Biochemist: The target is an Xcc1710-like domain-containing protein from Alcaligenaceae: MRLHVDSNPNANTITAYGSGYLDINKVRHDYAVTFGTSGTVERWPVTSVDDINADALAQASKDQPEVLLIGTGSRQRFLTGPLIKPLLKAGIGVEVMTTQAAARTFNILVAEGRRVRIALIPEQDA

The starting antibody Fv, with each chain numbered sequentially, is: VH: QVQLKQSGAELMKPGASVKISCKATGYGFTGGYIEWVKQRPGHGLEWIGEILPVAGLTNYNEKFKGKATLTADTSSNTAYMQLSSLTSEDSAVYYCARHFPSLRPLRLFLYLDFWGQGTSVTVSS VL: DIQLTQSPASLSASVGETVTITCRASGNIGINLAWYQQKQGKSPQLLVYNANELADGVPSRFSGSGSGTQYSLKINSLQPEDFGNYYCQHGSDLPLTFGGGTKLELK

Predicted starting complex, target first:
């Protein structure tokens, strides 16, 4: 129960981000992470967008979220259609954006009570 | 009904600080970003920054770093903006605003549909 | 950061006329542009989002168009209540940026 630091221990909140790091529930991660509206923050074994494969997306999209948000770092990057097609076929929305935009979007969707998952690559500029 | 009510007009001396409040009702305050916008006559609208109340997470327009400080009190559903070291250039109307609640997909949260009534700050000579 | 350039800065028109206001972005922002109306003494109000979608309650005489870097707001058959200031806005990434505004005055 490492997520009881905040006033709402059941929801995950992205509390800071910057070059090379992400703070989730005020806990710093200097690696890519994936997690849902609630539950454990997991290490995502991805260093760059080029490392994202079907297994990485399967981990990121578990538990049948309404939407999977993918933060690609400081620059907008893209995923191929074939790579995201299995998620779309399973009824999962996929949104790919910068890590800053994804983090901001996640916090908003969680506050609105939506079931979402996010996978974030820390920003690379320093 | 969603409502943002701001504190009243302020007449301030140069070099002073002022704290403007924005009280929210009718929606979930703690998880929604509050945006702050400055409007001077002849200068249009300028985004100052934002705060996510549950986390105290702030993002500032670089132009206003050191000038504006954003805070929030989740127990009173109130966001605050403090302006420091006031000069005549700080004389303006200041708005708090929030994105549209989720009646539509992701894109609506990017646009400000709920605005406070504005707070006039006048810095005397 | 995205800079938005609005034109004209001011415009005089009569009731019943059609006017067009433009907004140019310094980089490609796709359809991520909104238009706001601000009547004298009032807070801004959202008119258009996603470049061409009308906000709830906005009369159909308003229309938005454009994508990429070029956008327009068109107001057909101006009504007395349409006079005031208009702003475009980009906000899909931070910082949120506004155009310089267009003052629409009754001739």

Where does it sit?

Structural biologist: Mainly on the target helix carrying R104, N107 and I108. Heavy E35 and E50 form salt bridges with R104, while heavy Y33 packs on R104 and I108 and hydrogen-bonds to N107. Every structure and binding outcome here comes from prediction rather than measurement.

Biochemist: In CDR-L3, light G91 grazes target R104 and light L94 packs against it. Does the Fv attach better after light G91Y/L94Q?

Structural biologist: No, it is predicted to attach far less well, so the start remains our reference. No reliable pose emerges. Tyrosine may crowd the site, or glutamine may cover the arginine's aliphatic stem poorly.

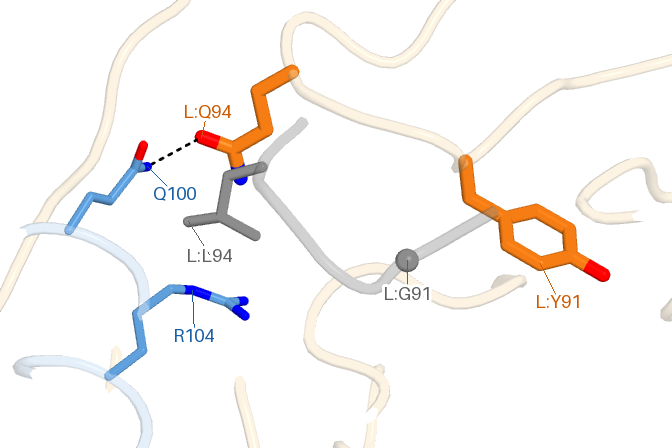
Light G91Y/L94Q near target Q100 and R104, with old side chains gray, new ones orange and target residues blue. Dashes in these pictures mark polar contacts in a single prediction; the discussion ignores those that don't recur across predictions.

Biochemist: Heavy N59 in CDR-H2 brushes target Y17, and heavy L106 in CDR-H3 packs on target E95, T105 and L109. Would heavy N59K/L106K hold on more firmly?

Structural biologist: Yes, more firmly in the prediction, and it becomes the reference. K59 packs on Y17, plausibly because its long chain suits an aromatic face, while K106 finds no steady partner. The pose shifts, bringing heavy L57 onto target A16 and heavy R98 into a salt bridge with target E112. Neither lysine can take sole credit.

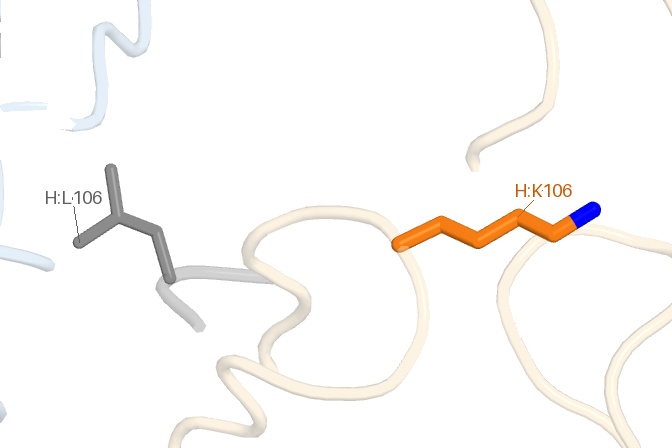
Heavy L106K, with the old binder laid onto the new pose and no target residue close enough to draw.

Biochemist: Heavy G32 in CDR-H1 just reaches target A111, and heavy L52 in CDR-H2 skims target T13, I14 and N107. Would heavy G32Y/L52I hurt binding?

Structural biologist: Yes, it is predicted to hurt badly. I52 packs on N107, but Y32 only grazes target R2 and E112. The pose moves, costing heavy Y33 its hold on N107 and heavy R98 its salt bridge, which probably outweighs the new packing.

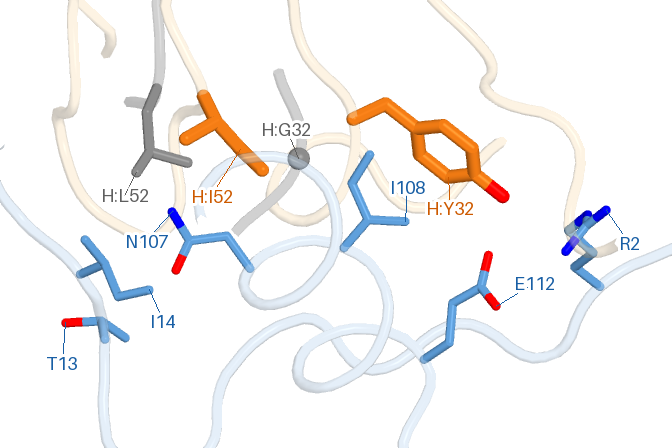
Heavy G32Y/L52I among target R2, T13, I14, N107, I108 and E112.

Biochemist: Heavy E50 packs and pairs with target R104, and light S92 in CDR-L3 lightly touches target A101 and R104. Does heavy E50Q with light S92G outperform the reference?

Structural biologist: No, it underperforms by a wide predicted margin, with no dependable pose. Glutamine keeps the shape but lacks the charge for a salt bridge. That is my main suspect, though glycine may also loosen the light loop.

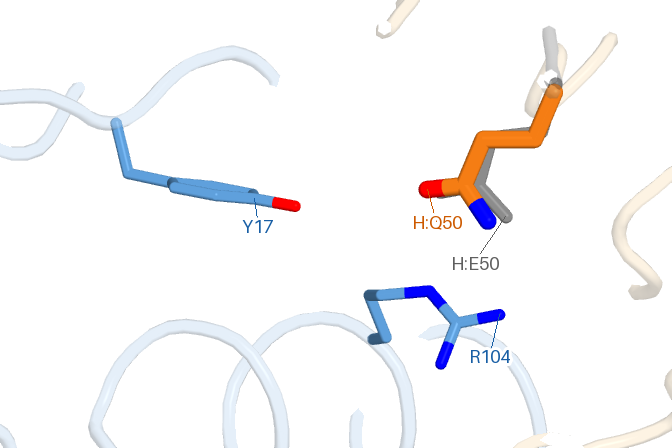
Heavy E50Q near target Y17 and R104, with the variant laid onto the earlier design's pose.

Biochemist: Heavy G32 still skims target A111, and heavy R107 in CDR-H3 brushes target E95. Which way does affinity move with heavy G32R/R107K?

Structural biologist: Upward, as modelled, and this is the new reference. R32 packs on A111, hydrogen-bonds to its backbone and takes over the E112 salt bridge from heavy R98. K107 still only brushes E95, and heavy L108 loses a backbone hydrogen bond there. Arginine's reach and charge seem to suit this acidic helix end in a way tyrosine cannot, though both come with a second substitution.

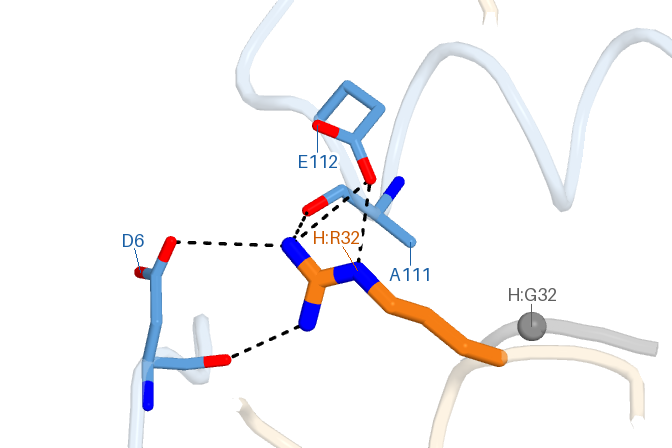
Heavy G32R near target D6, A111 and E112.

Biochemist: Heavy G31 in CDR-H1 grazes target N107 and A111, and light S92 grazes target R104. Would heavy G31I with light S92A outcompete the reference?

Structural biologist: Yes, the prediction suggests it would, so both carry forward into the reference. I31 packs on A111, while A92 makes only slight contact with target A101 and R104. A nonpolar side chain covering alanine's methyl group is the likelier contribution.

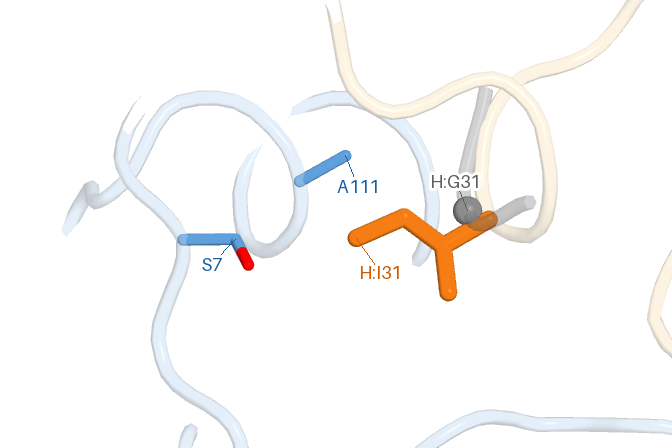
Heavy G31I near target S7 and A111.

Biochemist: Heavy H99 in CDR-H3 hydrogen-bonds to target R104 and packs on target I108. Light D93 in CDR-L3 hydrogen-bonds to target T98 and Q100 and packs on A101. Is attachment better after heavy H99L with light D93G?

Structural biologist: No, the modelled attachment is weaker. L99 keeps only the I108 packing, G93 has no lasting contact, and heavy E35 loses its salt bridge to R104. New contacts elsewhere, including heavy K59 bonding to Q100, apparently cannot replace that polar network.

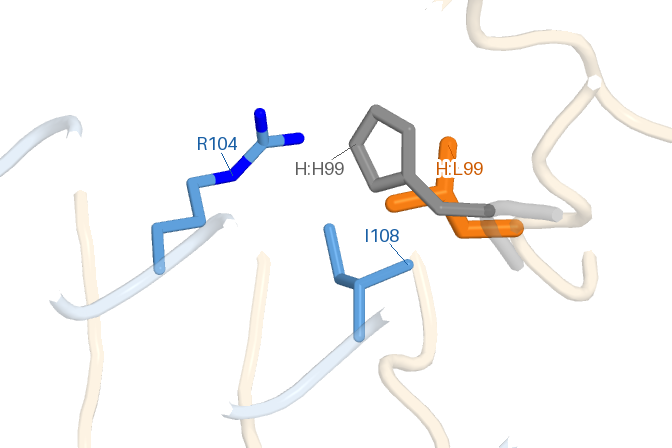
Heavy H99L beside target R104 and I108.

Biochemist: Light N32 in CDR-L1 has no steady partner, while light L94 packs on target Q100 and R104. Would light N32F/L94N give a firmer hold?

Structural biologist: No, the predicted hold is less firm. F32 finds no partner either, and N94 merely brushes R104. Light D93 loses its hydrogen bonds, and heavy K59 leaves target Y17. Leucine may be bracing its neighbors as well as covering the target.

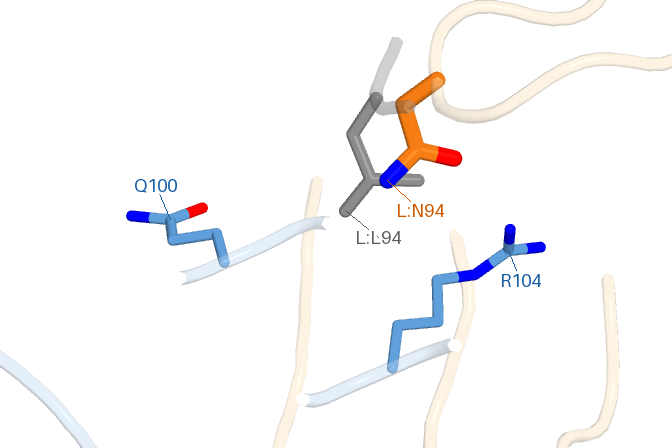
Light L94N beside target Q100 and R104.

Biochemist: Heavy P101 in CDR-H3 packs on target I108, L109 and E112. Would heavy P101I hurt, combined with light D93G at the target T98 and Q100 contact?

Structural biologist: Yes, it is expected to hurt severely. I101 keeps I108 and E112 but misses L109. G93 again makes no steady contact, and light L94 comes off Q100. Removing proline's constraint and aspartate's hydrogen bonds may unsettle both loops.

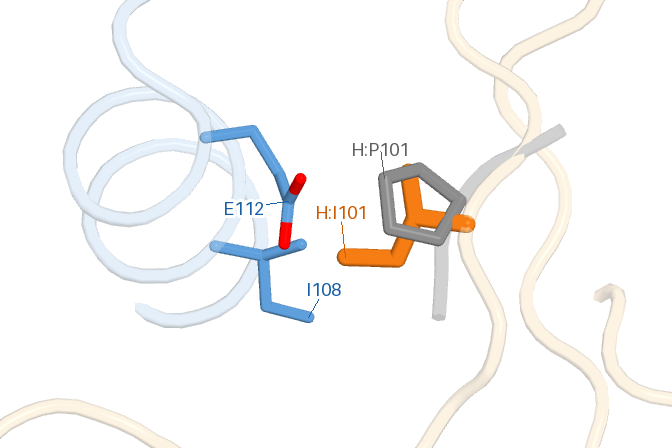
Heavy P101I near target I108 and E112, with the old binder laid onto the new pose.

Biochemist: Heavy K59 rests on target Y17, and light L94 on target Q100 and R104. Does heavy K59N with light L94N outperform the reference?

Structural biologist: No, it is predicted to underperform. N59 trades packing for a hydrogen bond to Y17, N94 scarcely reaches R104, and light D93 again loses its hydrogen bonds. That repeated loss points toward L94N, leaving the effect of the reversion at heavy 59 uncertain.

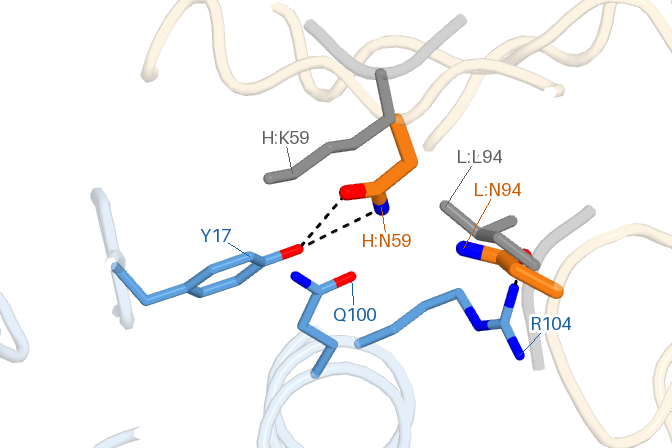
Heavy K59N and light L94N near target Y17, Q100 and R104.

Biochemist: Heavy V54 in CDR-H2 skims target T13 and K26. Where does affinity go with heavy V54R plus light L94N, which again replaces the leucine on target Q100 and R104?

Structural biologist: Steeply downward, by prediction. R54 packs on and hydrogen-bonds to T13, and N94 now hydrogen-bonds to R104. But the pose shifts, heavy L108 leaves target E95, and light D93's hydrogen bonds vanish. The new bonds seem to come at the expense of the overall fit.

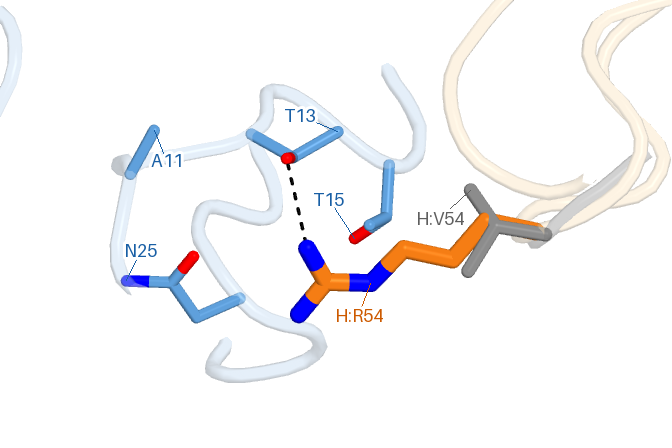
Heavy V54R among target A11, T13, T15 and N25.

Biochemist: Heavy G28 in CDR-H1 grazes target V5, and heavy F100 in CDR-H3 packs on target E112. Would heavy G28S/F100M outcompete the reference?

Structural biologist: No, it is expected to lose heavily. S28 packs on target D6, but M100 has no stable contact, and heavy R32 loses its grip on target A111. The phenyl ring may support that corner, or CDR-H1 may need glycine's backbone freedom.

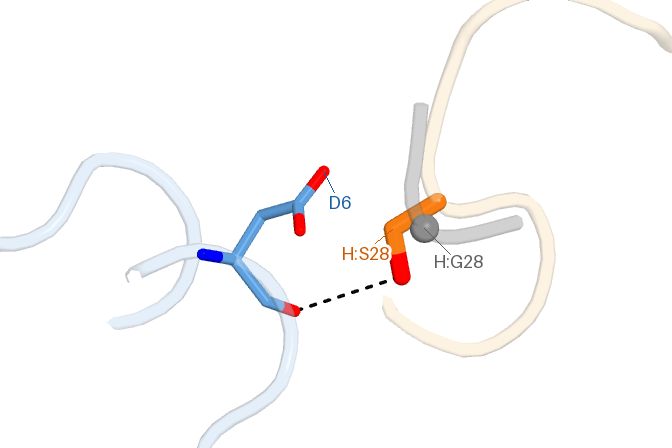
Heavy G28S beside target D6.

Biochemist: Heavy L52 lightly touches target T13, I14 and N107, and heavy L103 in CDR-H3 brushes target R114. Does the Fv attach better after heavy L52F/L103M?

Structural biologist: No, predicted attachment is about as before, and the reference stays. F52 packs on T13 and N107, and M103 on target V67, L109 and R114. The contacts do not explain why this extra packing brings no gain.

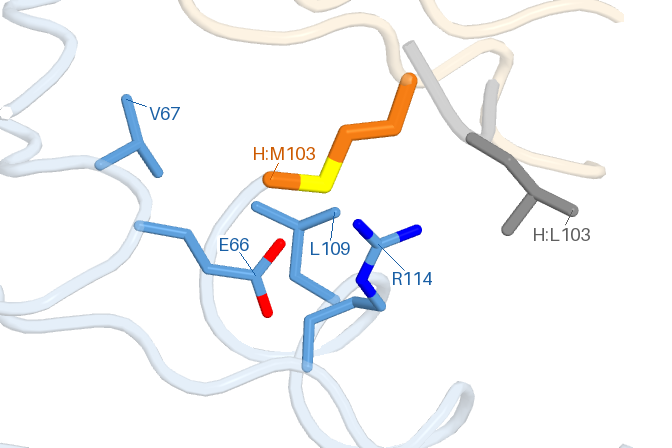
Heavy L103M among target E66, V67, L109 and R114.

Biochemist: Heavy G26 in CDR-H1 has no steady contact, while heavy P101 sits on target I108, L109 and E112. Would heavy G26Q/P101I hold more firmly?

Structural biologist: No, far less firmly as computed. Q26 gains no partner, I101 again misses L109, and light D93 loses its contacts. Both P101I variants fare much worse, suggesting that proline shapes CDR-H3 for this helix, though neither isolates it.

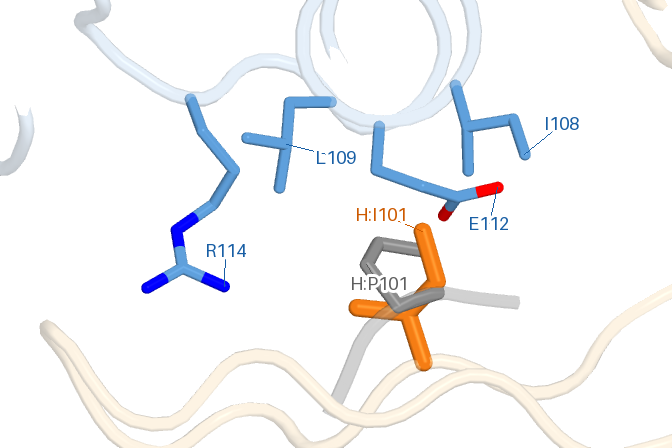
Heavy P101I near target I108, L109, E112 and R114.

Biochemist: Which design is best overall?

Structural biologist: The one with heavy G31I/G32R/N59K/L106K/R107K and light S92A, predicted to bind far better than the start, with a confidently modelled interface: VH: QVQLKQSGAELMKPGASVKISCKATGYGFTIRYIEWVKQRPGHGLEWIGEILPVAGLTKYNEKFKGKATLTADTSSNTAYMQLSSLTSEDSAVYYCARHFPSLRPKKLFLYLDFWGQGTSVTVSS VL: DIQLTQSPASLSASVGETVTITCRASGNIGINLAWYQQKQGKSPQLLVYNANELADGVPSRFSGSGSGTQYSLKINSLQPEDFGNYYCQHGADLPLTFGGGTKLELK

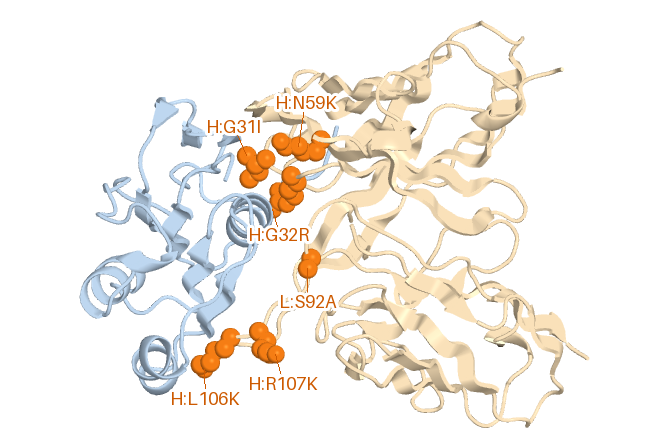
The whole final complex, with the target pale blue, the binder pale orange and side chains that differ from the start as orange spheres.

Biochemist: So what does this target want?

Structural biologist: The predictions favor surrounding target R104 with acids at heavy 35 and 50, a hydrogen-bonding histidine at heavy 99 and leucine at light 94, with heavy Y33 reaching target N107. At one end of the helix, light D93 hydrogen-bonds to target T98 and Q100. At the other, target A111 and E112 suit a nonpolar heavy 31, arginine at heavy 32 and an aromatic heavy 100. Heavy P101, L108 and L110 cover the hydrophobic patch at target I108 and L109, and heavy K59 lies on target Y17.

They disfavor neutralizing heavy E50, stripping light D93 to glycine, making light 94 polar or replacing heavy P101, and extra packing from heavy 52 and 103 brings no predicted benefit. Since the substitutions all come in pairs, these single-position preferences remain inferences.